# Shaping a minibinder for a PsbP domain protein

The target is a PsbP C-terminal domain-containing protein from Bacteroidota, possibly just one domain of it. Its binding site combines a nonpolar patch of strands and helix with flanking loops and charged residues.

Target sequence: MKHTTFSIIFFTLFLSACHYSKQWTTVSVNNEFSAAVPSWMNKTDELLPGAPLQYSNRFRSVYFVVIKDKQDTLPPFAEYAARNISVLKNVMQKAQVADSSAAELGGLQGVHSEVMGNMGKEKIFYSHYSLEGRKGYNYQVCVWTRGEERKLRYKDDLNGMLESFKAL

Starting binder, 77 residues in three helices: SDEEDEELQKKLSEERASAMEKVLNAYKASGGKDEKLRNELLFAYRVGMLMFKVFFPKPSKRFDEVLDETYRVLFGQ

All structures and binding effects here are computed, not measured, and may be mistaken. Each candidate carries mutations to the incumbent, the best binder so far, and is compared with it.

## The binder's tail and helix 2

What does F75G do in the binder's tail loop? It is computed to be strongly favorable and is carried forward. F75 rested on target P49 and G50, whereas glycine has no steady partner. Elsewhere, binder D5, L8 and Y45 gain target K121, G120 and L48 respectively, while binder F55 leaves target M119. Removing the ring may let the binder settle differently.

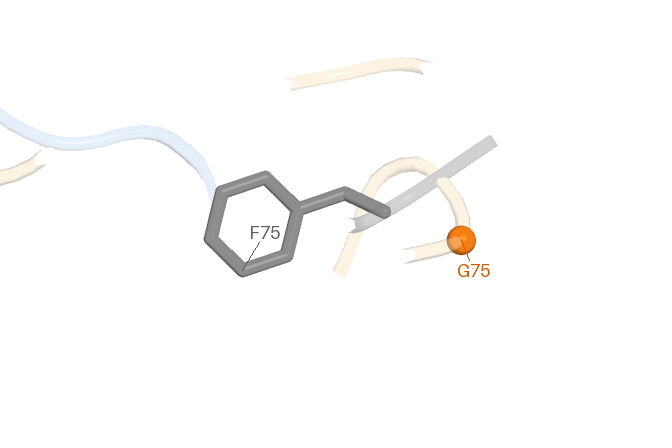
F75G, with the old binder laid onto the new pose and no target residue near enough to draw; close-ups show old side chains in gray, new in orange and target residues in blue. Throughout, dashed lines are the polar contacts of just the one model drawn; only those that persist from model to model count as bonds in the text.

How does M51F fare in helix 2? The mutation is computed to be unfavorable and is dropped. Methionine lies among target L88, V91, M92, M119 and Y126, and phenylalanine keeps all but M92. A flexible chain probably fits this pocket better than a rigid ring.

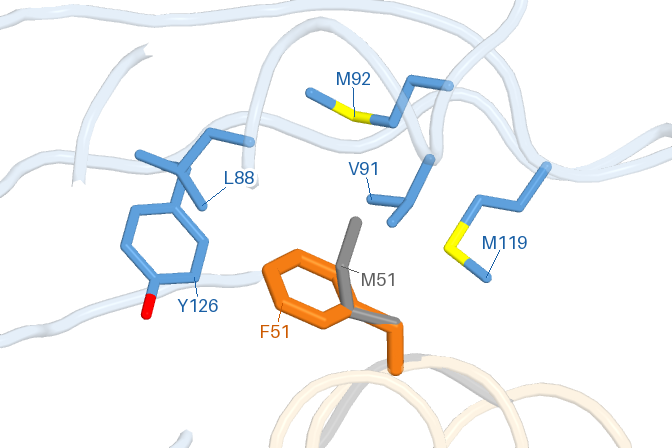
M51F with target L88, V91, M92, M119 and Y126.

What follows from L8N in helix 1 with F43S in helix 2? The pair is predicted to be advantageous and becomes the incumbent. L8 packed against target G120, which asparagine only grazes. F43 lay on target R83 and V87, while serine just brushes V87. Thinner contacts do not explain the gain, and neither mutation can be credited separately.

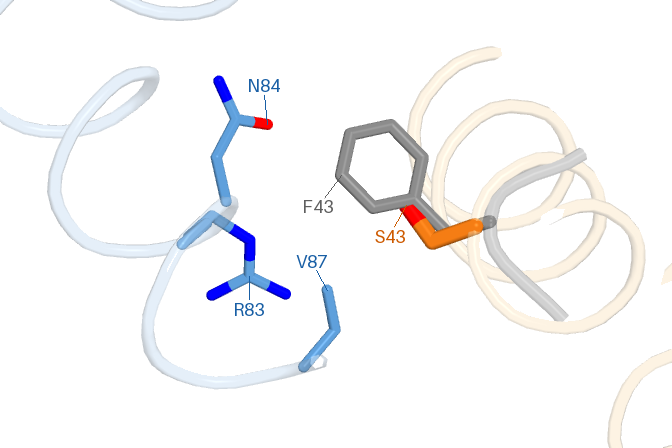
F43S with target R83, N84 and V87.

What happens with A44M and M51F, both in helix 2? This candidate is predicted to be severely damaging. Position 44 has no lasting target contact as alanine or methionine. F51 picks up target L88 but again gives up M92, making it a plausible contributor.

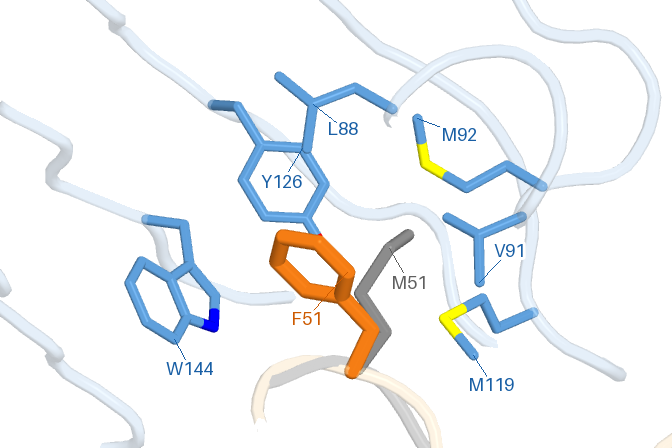
M51F with target L88, V91, M92, M119, Y126 and W144.

And if M51F is paired with N8E? The combination is computed to be unfavorable. Glutamate, like asparagine, only skims target G120. F51 exchanges target M92 for L88, and binder V47 comes away from target V87, suggesting that the ring disturbs nearby packing.

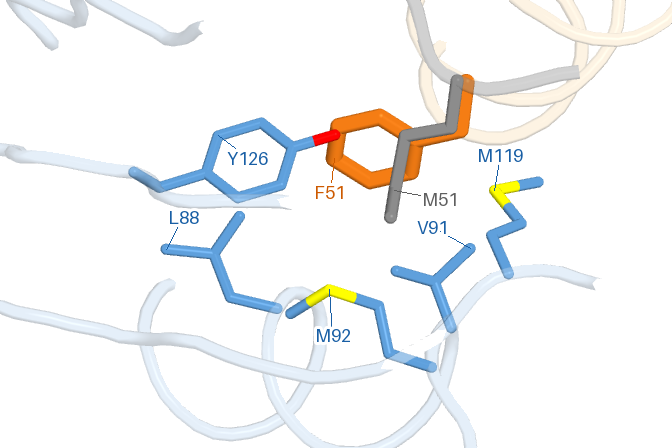
M51F beside target L88, V91, M92, M119 and Y126.

What does M51F do alone in this incumbent? Here the prediction is that it is severely damaging. The same exchange of target M92 for L88 occurs, so the ring is enough to cause a large loss without A44M. The milder loss with N8E hints that glutamate offsets some of it.

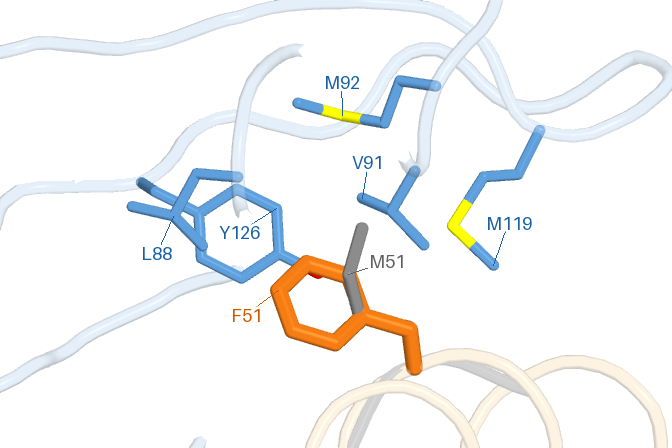
M51F among target L88, V91, M92, M119 and Y126.

## Charged and aromatic contacts

How do N8E in helix 1 and E35R early in helix 2 fare together? They are computed to be favorable, and both enter the incumbent. E8 now packs against target G120. E35 only brushed target T73, whereas arginine lies against it and hydrogen-bonds to the backbone of target D72. A long, positive hydrogen-bond donor plausibly suits this acidic edge, though the pair shares the credit.

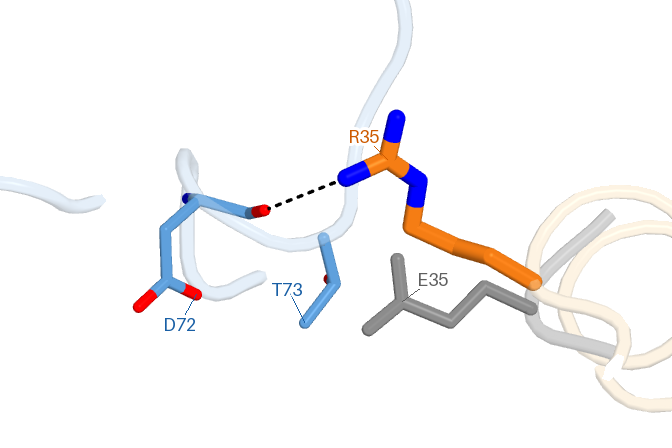
E35R with target D72 and T73.

What comes of R46Y, midway along helix 2? It is predicted to be severely damaging. Arginine lay along target L48 and I67 and formed a salt bridge with D69. With tyrosine, the binder cannot be placed reliably. A neutral ring presumably cannot replace both the flexible stem and the charged tip.

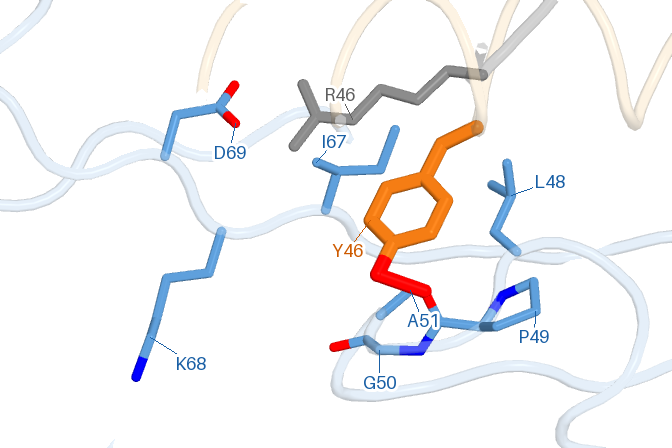
R46Y with target L48, P49, I67 and D69 among its neighbors.

What is the effect of F56V, in the loop after helix 2? The computed effect is unfavorable. Phenylalanine rests on target M119, which valine scarcely reaches. The shorter side chain probably leaves that nonpolar surface less covered.

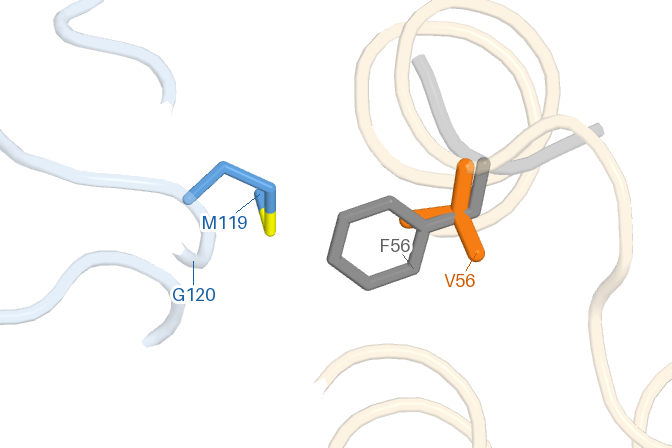
F56V with target M119 and G120.

How does M51F fare alongside Q77R at the binder's C terminus? This candidate is computed to be unfavorable. F51 once more trades target M92 for L88, and R77 loses glutamine's faint touch on target P49 and G50. The ring could account for the loss, leaving the arginine's effect unclear.

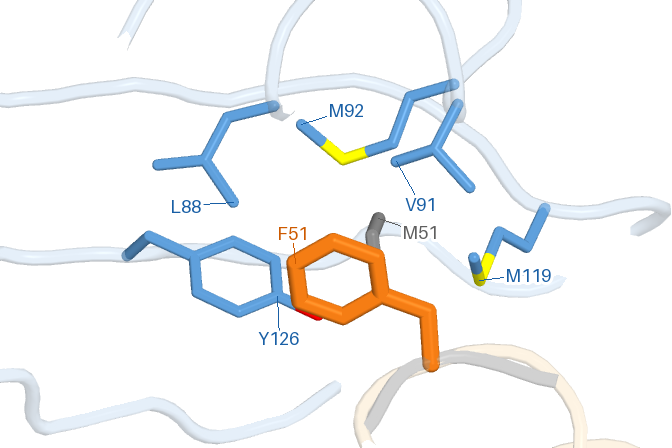
M51F with target L88, V91, M92, M119 and Y126.

What does Y71G do in helix 3? The mutation is predicted to be severely damaging. Tyrosine packed on target P49, a common pairing of aromatic ring and proline, and the glycine variant has no dependable pose. Losing the ring may matter, as may glycine's tendency to loosen a helix.

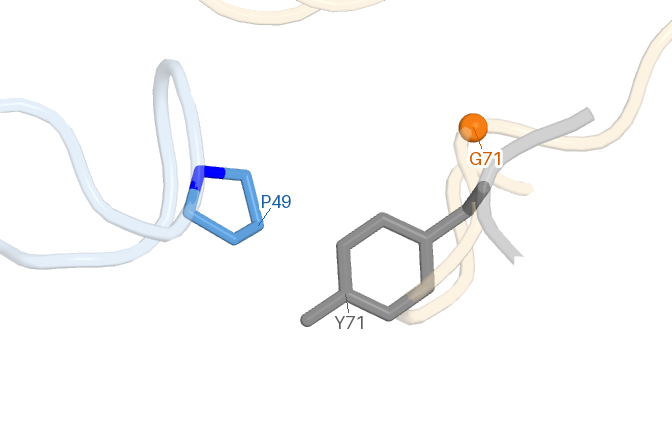
Y71G near target P49, with the variant laid onto the earlier design's pose.

## Helix 2 and its neighbors at the nonpolar patch

What do L42N and F52I do in helix 2? They are predicted to be tolerated, with essentially no change, so the incumbent stays. N42 loses leucine's marginal contact with target D69. I52 keeps phenylalanine's hold on target M119 and adds V91. Binder L12 also meets target Q93, and binder R16 hydrogen-bonds to the backbone of target N90. Position 52 apparently need not be aromatic.

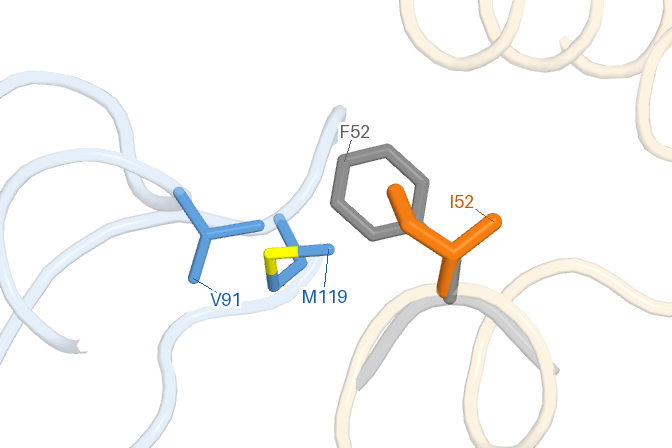
F52I with target V91 and M119.

What about F52R at the same position? This is computed to be strongly unfavorable. Arginine leaves target M119, and binder R35, Y45 and M51 lose target T73, L48 and M92 respectively. Binder K53 and V54 gain backbone hydrogen bonds to target R58 and R146, and binder F55 reaches M119, without making up the loss. Taken with isoleucine, this suggests that position 52 needs a nonpolar side chain.

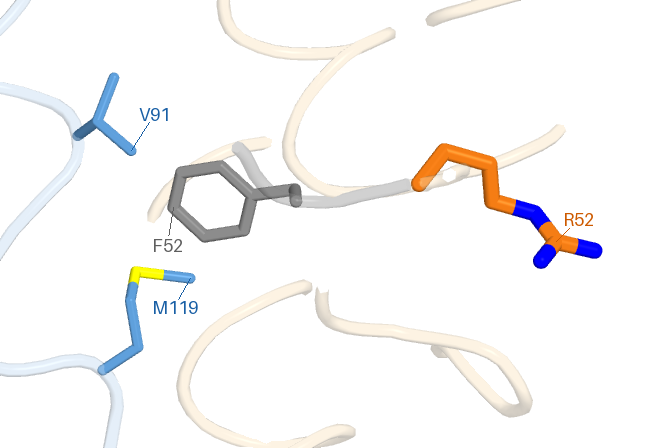
F52R with target V91 and M119.

How do V47A and V54L combine in helix 2? Together they are predicted to be severely damaging. A47 retains target V91 but loses V87. L54 keeps target Y63 and adds L47 and W144, while binder F56 gains target G120 and binder R16 bonds to the backbone of target N90. A gap at 47 or crowding at 54 might outweigh these additions, but the candidate cannot separate them.

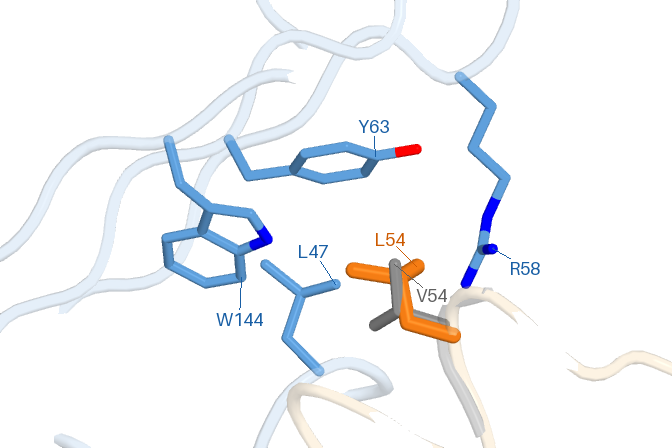
V54L with target L47, R58, Y63 and W144.

What results from the adjacent helix 2 mutations M49F and L50E? The computed result is strongly unfavorable. M49 covered target L48 and P49, and L50 nestled against target L47, L48 and W144. The variant yields no trustworthy binding arrangement. Burying glutamate among nonpolar groups is a likely cost, although the stiffer ring at 49 may contribute.

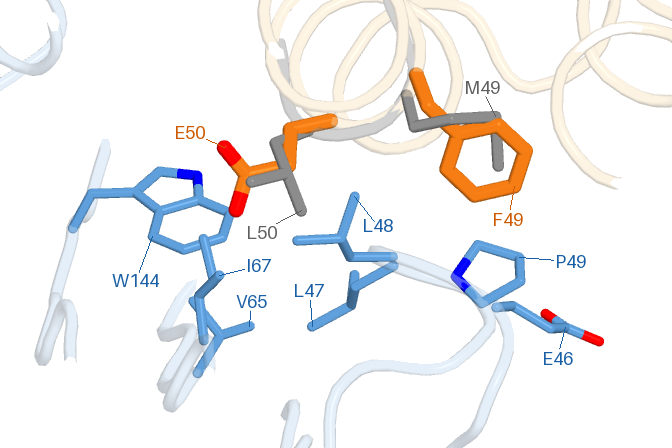
M49F and L50E with target L47, L48, P49 and W144 among their neighbors.

How do L12E in helix 1 and M51I in helix 2 fare? Predictions make the pair severely damaging. E12 loses leucine's light contact with target Q93 and G120. I51, like F51, gains target L88 and loses M92, while binder R16 hydrogen-bonds to the backbone of target V91. Branched isoleucine may lack methionine's reach, but L12E could share the blame.

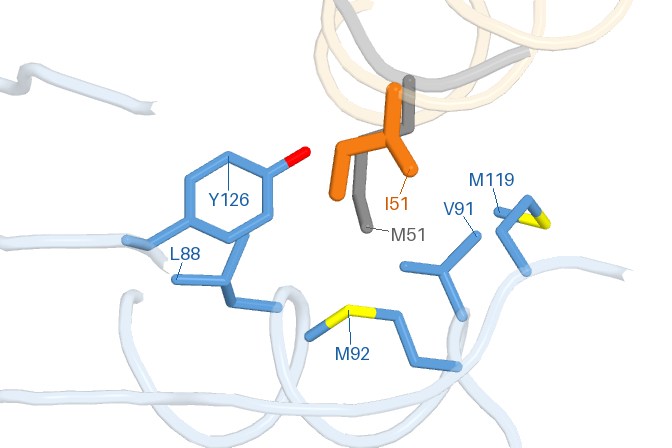
M51I with target L88, V91, M92, M119 and Y126.

What happens with D5V in helix 1 and F56Y in the loop after helix 2? The candidate is computed to be strongly unfavorable. V5 still touches target K121 but cannot form aspartate's salt bridge with it. Y56 stays on target M119, as phenylalanine did. The missing charge pair is the more visible cost, though the added hydroxyl may also be unwelcome.

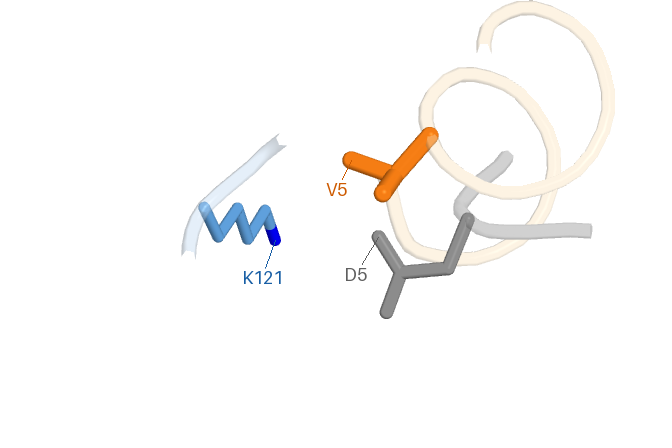
D5V with target K121.

## The whole interface

The best design is the incumbent from the N8E and E35R candidate. Relative to the start it carries L8E, E35R, F43S and F75G, and it is computed to be far more favorable, with a confidently predicted interface.

Final sequence: SDEEDEEEQKKLSEERASAMEKVLNAYKASGGKDRKLRNELLSAYRVGMLMFKVFFPKPSKRFDEVLDETYRVLGGQ

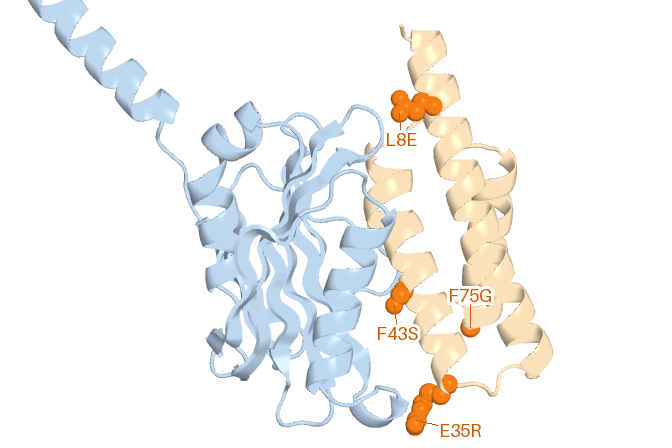
The final complex, with the target pale blue, the binder pale orange and side chains that differ from the start as orange spheres.

The predictions favor a nonpolar face on helix 2 that fits the target closely. Binder M51 has the clearest support, reaching target M92 in a pocket lined by V91, M119 and Y126. Binder 52 takes phenylalanine or, in the pair tested, isoleucine, and F56 covers target M119 better than valine does. Binder V47, M49, L50 and V54 appear worth keeping, though they were changed only in pairs. Binder F55, never varied, sits against target Y63, I124, W144 and R146.

Around that face, the predictions favor arginine at binder 46 for target D69 and tyrosine at binder 71 for target P49. Paired mutations also support aspartate at binder 5 near target K121, arginine at 35 near target D72, glutamate at 8 and serine at 43. Glycine is preferred to phenylalanine at binder 75.

The predictions argue against phenylalanine at binder 51, tyrosine at 46, glycine at 71, and charge at 52 or probably 50. Added bulk and extra contacts do not by themselves improve predicted binding to this target.